# Reshaping a Nanobody Loop Against a DUF5615 PIN-like Protein

The target is a DUF5615 family PIN-like protein from Cyanophyceae, and the binder is a nanobody of 124 residues. Each round applies one or more mutations to the current lead, the best design so far. Every structure here is a model, and every binding effect is a computer's estimate from the modelled interface, not a laboratory measurement.

Target sequence: MVWQEVCAEKRFFITLDLDFSDVRRFPPGTHPGILLLRSRNRSRQAVLEILTRVVNEQSLTALKGCLVVADEIQTRIRRPLQNP

Starting nanobody sequence: QVQLQESGGGLEQAGDSLRLSCAASGLTSDIFLDGWFRQAPGKEREFVAYIDENGDFTYYTNSVKGRFTISRDNAKNTVYLQMNSLKPEDTAVYYCARLDLDPIGRFLALDEYWGQGTQVTVSS

This is the structural model for those sequences.
């Protein structure tokens, strides 16, 4: 499965696929970190503006293992559980 | 892996201009953002500007809009920051950074690379 190969690379990932918001299927702490873009405007400009805002607000190191859901206005962060 | 090298820092007077350069080398994807950040003594590092691989997207922090211009020369794999109307609050170490976006299936993998920084000092 493509997802398993992605996790093996241990790299932070960006997607538009809303299925990855399901924390039961993709629990924070079990993947390298995901930015889920919920952009109504899908232009390259709009997507890059959201991306730059997210990475300016948080370092990629701080987002490791997190599910980050961002749109044009808001960023929401689901963090790994502290008791593995 | 990407290497970034900044140059062009120095001591300037308020109102002067200065151009910073960031030379990139190494393998990247075809999709990336290059940017400038700065860190003044005792302060957190702050974003200054971004430019994409084609120069079609630029984005600036509010405090530099109208004074700073980011640009690129793809033949030299180099990004520039033209800093006009310098102010003492522009004094900082300026860092070049690259956000590399690597398509893998339905995902973009994101990697971050940093230069070592160049000092800009603006006296009144």
């Amino acid at each position: 499965m493509v997802w398993q190969e992605v996790c093996a690379e241990k790299r932070f990932f960006i997607t538009l696929d809303l299925d990855f918001s399901d924390v039961r299927r993709f629990p924070p702490g079990t993947h390298p970190g995901i930015l889920l873009l919920r952009s109504r405007n899908r232009s390259r400009q709009a997507v890059l503006e959201i991306l730059t805002r997210v990475v300016n607000e948080q370092s990629l190191t701080a987002l490791k293992g997190c599910l980050v859901v961002a749109d044009e206005i808001q960023t929401r962060i689901r963090r790994p559980l502290q008791n593995p | 892996q990407v290497q970034l090298q900044e140059s062009g820092g120095g001591l300037e007077q308020a109102g002067d201009s200065l151009r910073l350069s960031c030379a990139a080398s190494g393998l990247t994807s075809d999709i990336f953002l290059d940017g400038w950040f700065r860190q003044a003594p005792g302060k957190e590092r702050e974003f200054v500007a971004y430019i994409d691989e084609n120069g079609d997207f630029t984005y600036y922090t509010n405090s530099v809009k109208g004074r700073f211009t980011i640009s690129r020369d793809n033949a030299k794999n180099t990004v520039y920051l033209q800093m006009n109307s310098l102010k003492p609050e522009d004094t900082a170490v300026y860092y070049c950074a690259r956000l590399d976006l690597d398509p893998i299936g339905r995902f973009l993998a994101l990697d971050e690379y940093w230069g070592q920084g160049t000092q800009v000092t603006v006296s009144s």

Residues are numbered sequentially along each chain. The starting nanobody is modelled with two contact regions. Its CDR2 lies against target helices: Tyr50 packs on Thr52 and hydrogen-bonds to Asn56, Phe57 packs among Gln45, Leu48, Glu49 and Thr52, and Asp52 and Glu53 form salt bridges with Arg44. Its long CDR3 runs beside the target strand around Ile14, where Leu108 and Leu110 make backbone hydrogen bonds to Ile14 and Phe12. Phe107 fills a greasy patch, while Asp102, Arg106 and Asp111 pair with charged target residues.

## 1. Positions 104 and 108

This round puts lysine in place of Ile104 and phenylalanine in place of Leu108. The pair is a better predicted binder and becomes the current lead. Ile104 had only slight contact with the target's Val6 and Arg11; Lys104 packs on Met1, though its positive charge sits near that of Arg11. Phe108 keeps the backbone hydrogen bond to Ile14 but loses the side-chain packing there. Elsewhere, Leu99 gains packing on Leu51, and Arg106 gains a backbone hydrogen bond to Thr15 and packing on Phe20. The contacts do not show which mutation helps.

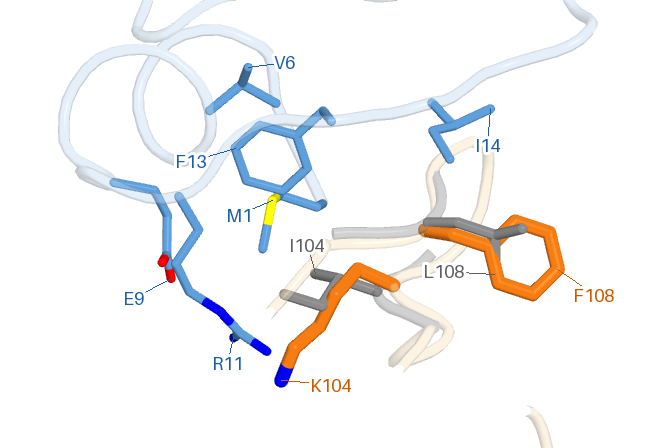
Lysine in place of Ile104 and phenylalanine in place of Leu108, near target residues Met1, Val6, Arg11 and Ile14; old side chains are gray, new ones orange and target residues blue. Here and below, any dashes link polar atoms that lie close in one sampled model; the description keeps to bonds found in a majority of the models.

## 2. Positions 52, 57, 107 and 109

Four mutations come together: methionine in place of Asp52, glutamate in place of Phe57, valine in place of Phe107 and aspartate in place of Ala109. The calculation strongly disfavors the set, and the current lead stays. No reliable placement on the target emerges, so new contacts cannot be read. At stake are the Asp52 salt bridge with Arg44, the packing of Phe57 on the helix, and the contacts of Phe107 and Ala109 around Phe13. Losing charge pairing and aromatic surface at once probably hurts, but the blame cannot be divided.

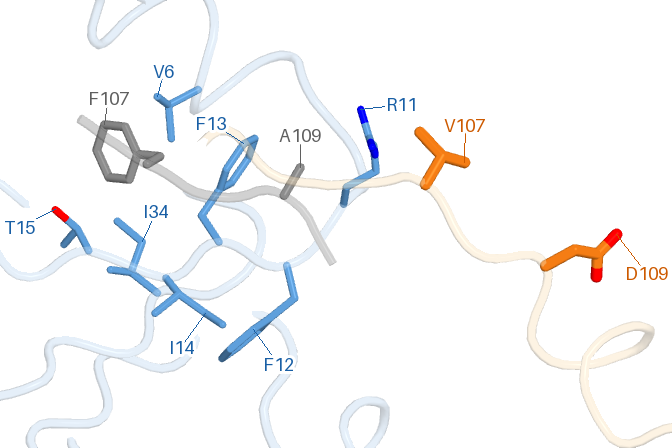
Valine in place of Phe107 and aspartate in place of Ala109, laid onto the earlier design's pose near target residues Val6, Arg11, Phe13 and Phe20's neighbor strand residue Thr15.

## 3. Positions 50 and 110

Phenylalanine replaces Tyr50 and serine replaces Leu110. The pair is predicted to be severely damaging, so the lead is unchanged. Phe50 lacks the hydroxyl of tyrosine, and the hydrogen bond to the target's Asn56 disappears. Ser110 keeps the backbone hydrogen bond to Phe12 and adds one from its side chain to the Phe12 backbone, but gives up packing on Phe12 and Leu60. The pose also shifts, costing the salt bridges of Asp102 with Arg11 and Arg106 with Asp17. A small polar side chain seems a poor substitute for leucine in this greasy setting.

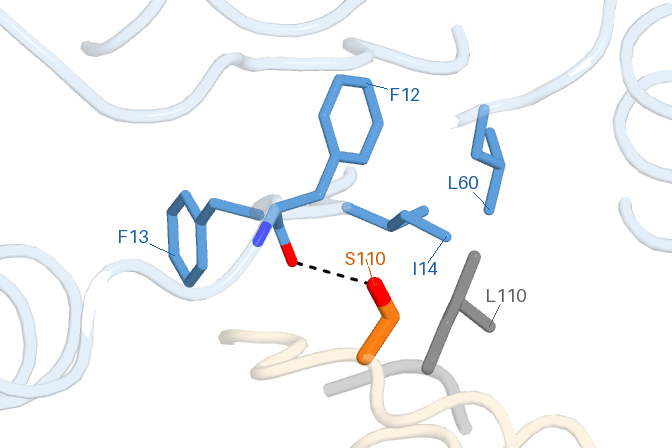
Serine in place of Leu110, near target residues Phe12, Phe13, Ile14 and Leu60.

## 4. Positions 99 and 107

Tyrosine goes in place of Leu99 and leucine in place of Phe107. The calculation finds the pair tolerated, with essentially no change, and the current lead is kept. Tyr99 packs on the target's Val55 where Leu99 packed on Leu51, while Leu107 touches the same four residues as Phe107: Val6, Phe13, Thr15 and Phe20. Leu101 loses its packing on Leu51. One greasy side chain plausibly stands in for another at position 107.

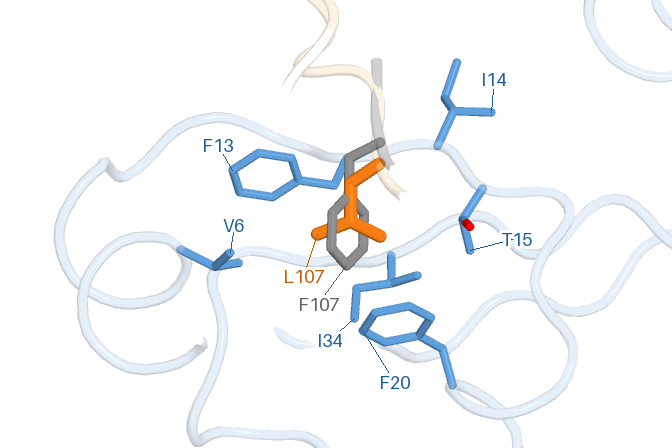
Leucine in place of Phe107, near target residues Val6, Phe13, Thr15 and Phe20.

## 5. Position 112

Aspartate in place of Glu112 is a single mutation, and the modelled interaction gets far weaker. The lead stands. Glu112 packs on the target's Leu60; with Asp112 the model finds no dependable pose. The charge is the same and only the length differs, so the shorter side chain may reach less well. That one contact hardly explains so large a drop.

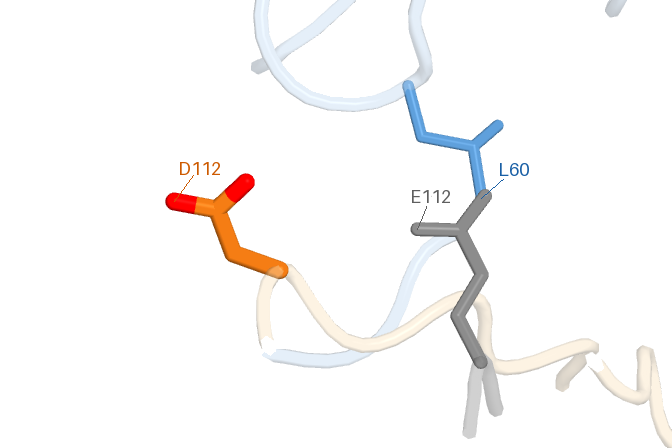
Aspartate in place of Glu112, laid onto the earlier design's pose near target residue Leu60.

## 6. Positions 50, 52, 57 and 111

Here phenylalanine replaces Tyr50, tyrosine replaces Asp52, tryptophan replaces Phe57 and phenylalanine replaces Asp111. Together they make a much poorer predicted binder, and the lead does not change. Phe50 again lacks the hydrogen bond to Asn56. Tyr52 packs on Gln45 and Leu48 but cannot pair with Arg44, Trp57 keeps only Thr52 of Phe57's four contacts, and Phe111 packs on Arg11 without a salt bridge. Replacing two acids that face arginines likely costs more than the added aromatic surface returns.

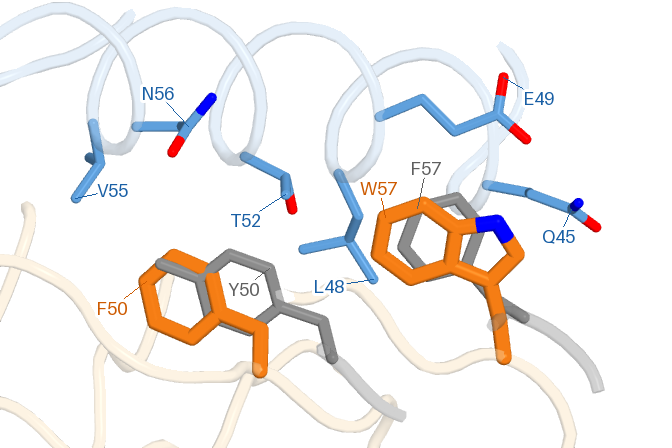
Tryptophan in place of Phe57 and phenylalanine in place of Tyr50, near target residues Gln45, Leu48, Thr52 and Asn56.

## 7. Position 110

Aspartate in place of Leu110 is tested alone and is predicted to be highly damaging; the lead remains. Leu110 packs on the target's Phe12, Ile14 and Leu60 and shares a backbone hydrogen bond with Phe12. With Asp110 no trustworthy pose is found. The likely reason is a negative charge placed among greasy side chains.

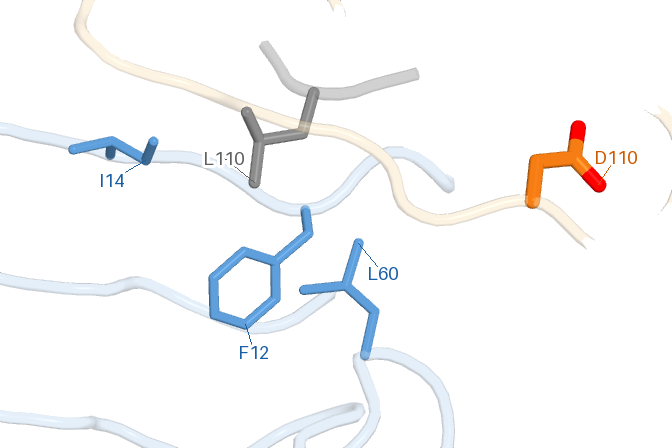
Aspartate in place of Leu110, laid onto the earlier design's pose near target residues Phe12, Ile14 and Leu60.

## 8. Positions 33, 99, 108 and 110

Lysine replaces Leu33, glutamate replaces Leu99, asparagine replaces Phe108 and threonine replaces Leu110. The calculation rejects this set by a wide margin, leaving the lead in place. Leu33 packs on the target's Leu48, Leu99 on Leu51, and Leu110 on Phe12, Ile14 and Leu60; the variant has no clear docked arrangement. All four changes bring polarity or charge to a largely greasy surface, which probably weakens it, though no single one can be blamed.

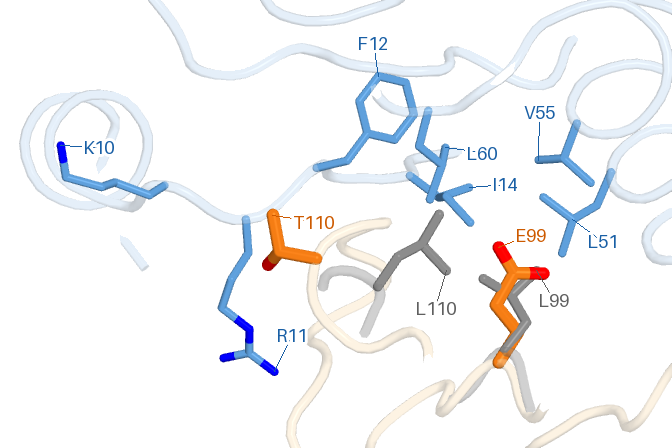
Threonine in place of Leu110 and glutamate in place of Leu99, laid onto the earlier design's pose near target residues Phe12, Ile14, Leu51 and Leu60.

## 9. Positions 104 and 112

Isoleucine in place of Lys104 joins aspartate in place of Glu112. The pair is strongly disfavored, and the lead holds. Lys104 packs on the target's Met1 near Arg11, and Glu112 packs on Leu60; neither new contact can be read, because the pose is unreliable. Asp112 alone fared just as badly in round 5, so it may account for the loss here, and this round says little about Ile104.

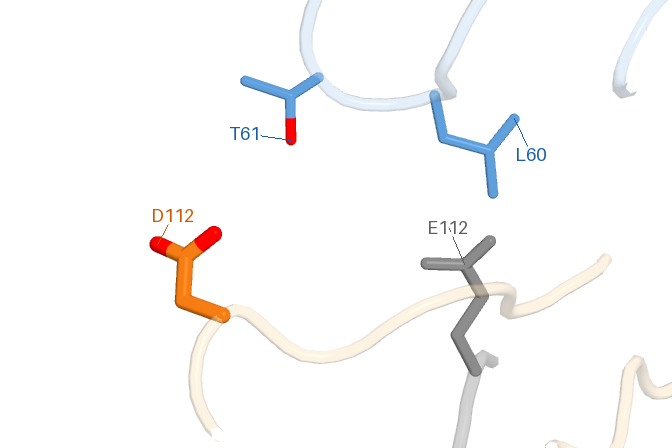
Aspartate in place of Glu112, laid onto the earlier design's pose near target residues Leu60 and Thr61.

## 10. Positions 33, 50, 59 and 102

Tyrosine replaces Leu33, leucine replaces Tyr50, serine replaces Tyr59 and leucine replaces Asp102. This is a poorer predicted binder, and the lead is retained. Tyr33 gains packing on Arg44, Val47, Leu48 and Leu51, plus a side-chain hydrogen bond to the Arg44 backbone. Ser59 hydrogen-bonds to Thr52. Against this, Leu50 loses the Asn56 hydrogen bond, Leu102 loses the salt bridge with Arg11, and the pose shifts so that Phe57 leaves Leu48, Glu49 and Thr52. The new contacts apparently do not repay those losses.

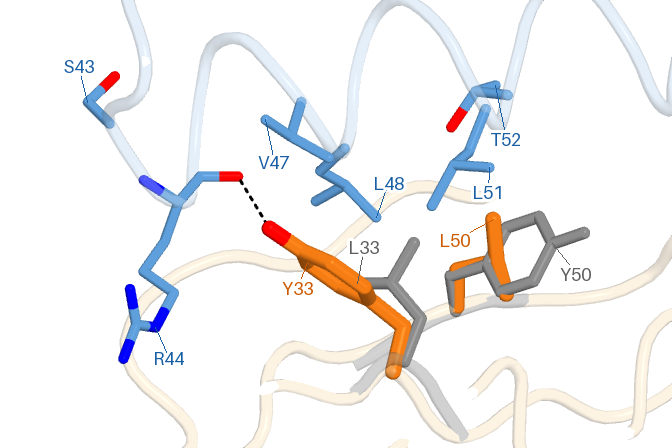
Tyrosine in place of Leu33 and leucine in place of Tyr50, with the old binder laid onto the new pose near target residues Arg44, Val47, Leu48 and Thr52.

## 11. Positions 99, 104, 107 and 110

Tyrosine replaces Leu99, isoleucine replaces Lys104, leucine replaces Phe107 and phenylalanine replaces Leu110. The modelled interaction gets stronger, and this design becomes the current lead. Phe110 keeps its backbone hydrogen bond to the target's Phe12 and its earlier packing, and adds Leu51 and Val55. Ile104 packs on Val6, away from the like charge of Arg11. Tyr99 packs on Val55, and Leu107 on Trp3, Phe13, Thr15 and Phe20. The changes at 99 and 107 made no difference as a pair in round 4, so the gain probably involves Ile104, Phe110 or both.

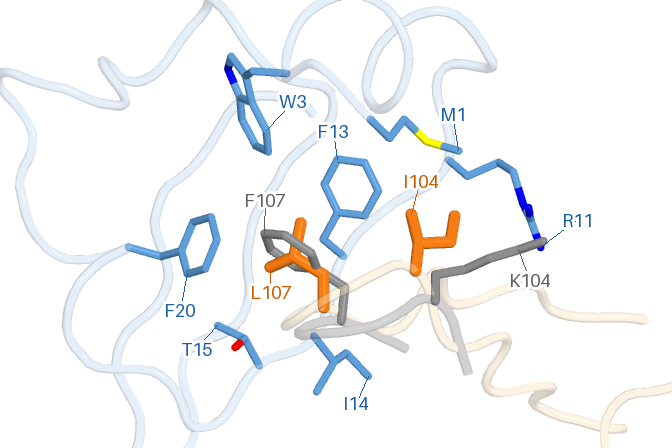
Leucine in place of Phe107 and isoleucine in place of Lys104, near target residues Met1, Trp3, Arg11, Phe13 and Phe20.

## 12. Position 33

Arginine in place of Leu33 is made alone, and it is predicted to be severely damaging. The lead is unchanged. In this lead Leu33 makes only marginal contact with the target's Thr52, and Arg33 leaves no convincing pose. A larger, charged side chain may fit poorly here, but the contacts do not explain the size of the loss.

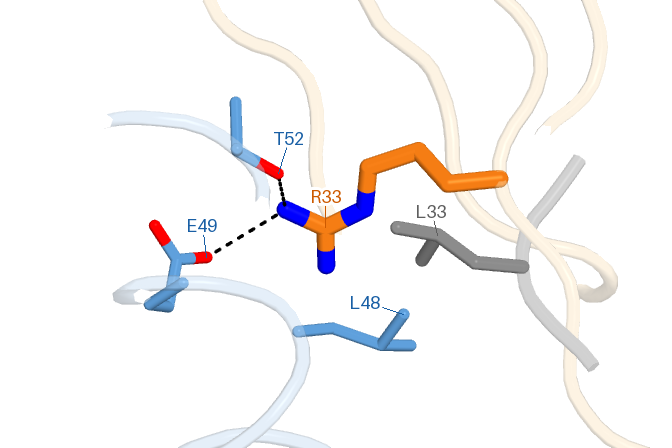
Arginine in place of Leu33, near target residues Leu48, Glu49 and Thr52.

## 13. Position 109

Tyrosine in place of Ala109, a single mutation, is predicted to be advantageous and gives a new current lead. Ala109 packs on the target's Arg11 and Phe13; Tyr109 keeps both and adds Val6 and Glu9. Phe108 also regains packing on Ile14, while Asp102 loses packing on Arg11. The larger aromatic side chain likely helps by covering more of the surface.

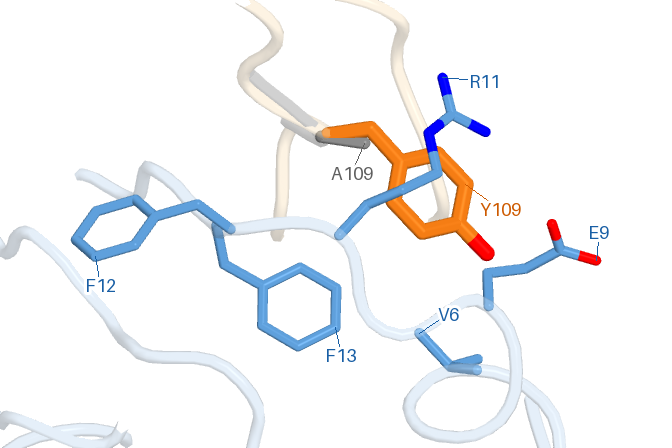
Tyrosine in place of Ala109, near target residues Val6, Glu9, Arg11 and Phe13.

## 14. Position 109 again

Aspartate in place of Tyr109 makes a far poorer predicted binder, and the lead stays. Asp109 forms a salt bridge with the target's Lys10 but loses Val6, Glu9, Arg11 and Phe13. Asp102 also loses its salt bridge with Arg11, and Phe110 its packing on Leu51. One new charge pair seems not to replace the broad aromatic contact.

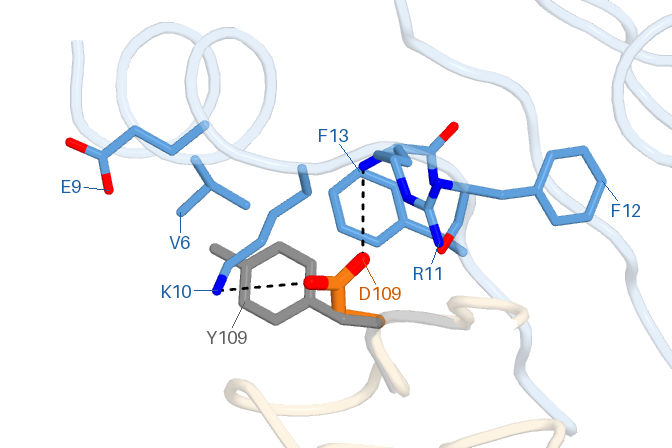
Aspartate in place of Tyr109, near target residues Val6, Glu9, Lys10, Arg11 and Phe13.

## 15. Positions 52 and 106

Tyrosine replaces Asp52 and serine replaces Arg106. The modelled interaction weakens greatly, so the lead is kept. Arg106 holds salt bridges with the target's Asp17 and Asp19 and a backbone hydrogen bond to Thr15; Ser106 has only faint contact with Met1 and Thr15. Tyr52 hydrogen-bonds through its side chain to the Glu49 backbone, but the salt bridge with Arg44 is gone. Lost charge pairing at both sites is the likely cause, in unknown shares.

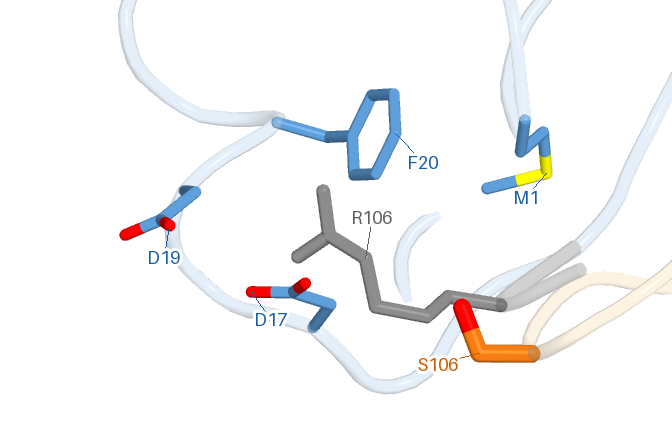
Serine in place of Arg106, near target residues Met1, Asp17, Asp19 and Phe20.

## 16. Positions 107 and 109

Valine replaces Leu107 and aspartate replaces Tyr109. The calculation disfavors the pair heavily, and the lead remains. The smaller Val107 keeps Phe13, Thr15 and Phe20 but loses Trp3. Asp109 now forms a salt bridge with the target's Arg11, yet Asp102 loses its own with the same residue, so one pairing appears to be exchanged for another while aromatic packing is lost. Asp109 is damaging alone in round 14; the part played by Val107 stays open.

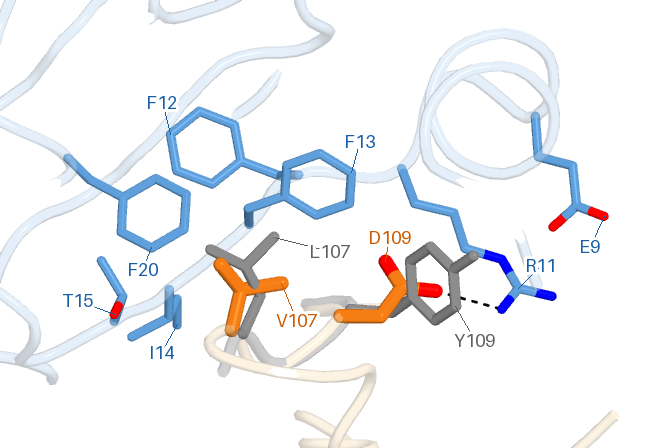
Valine in place of Leu107 and aspartate in place of Tyr109, near target residues Arg11, Phe13, Thr15 and Phe20.

## The best design

The best design overall is the lead from round 13, a far better predicted binder than the starting nanobody. It differs from the start by Tyr99, Leu107, Phe108, Tyr109 and Phe110; position 104 is isoleucine again, as it was at the outset.

Final nanobody sequence: QVQLQESGGGLEQAGDSLRLSCAASGLTSDIFLDGWFRQAPGKEREFVAYIDENGDFTYYTNSVKGRFTISRDNAKNTVYLQMNSLKPEDTAVYYCARYDLDPIGRLFYFDEYWGQGTQVTVSS

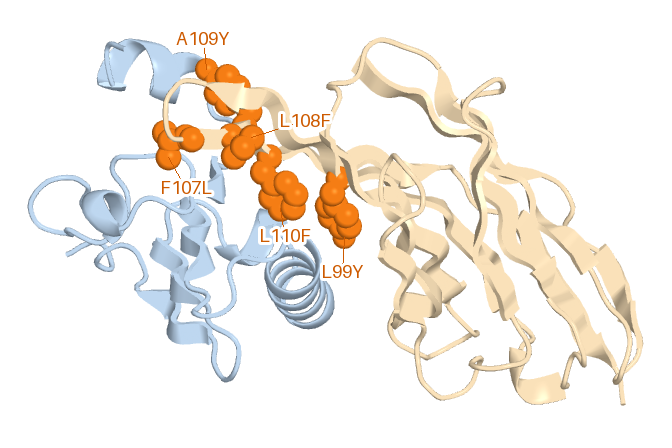
The whole final complex, with the target pale blue, the binder pale orange and the side chains that differ from the start shown as orange spheres.

## What this target wants from a binder

The predictions favor a greasy, largely aromatic CDR3 against the target's Phe12, Ile14 and Leu60. Position 110 suits leucine or phenylalanine; aspartate alone is damaging there, and serine and threonine appear only in losing sets. Position 109 favors tyrosine over alanine, and aspartate is to be avoided. Position 107 accepts phenylalanine or leucine, while valine is unproven, having been tried only beside Asp109.

Around that core, charges should meet their opposites: acids at 52 and 53 facing Arg44, acids at 102 and 111 facing Arg11, and Arg106 facing Asp17 and Asp19. Every set that removes one of these at 52, 102, 106 or 111 loses, though always with other mutations present. Tyr50 and Phe57 are likewise best kept, with the same doubt.

Glu112 should stay, since even aspartate is damaging, and Leu33 should not become arginine. Position 104 is more forgiving: lysine and isoleucine each appear in a winning set. The broad lesson is to add greasy surface where the target is greasy, and to keep charge where an opposite charge waits.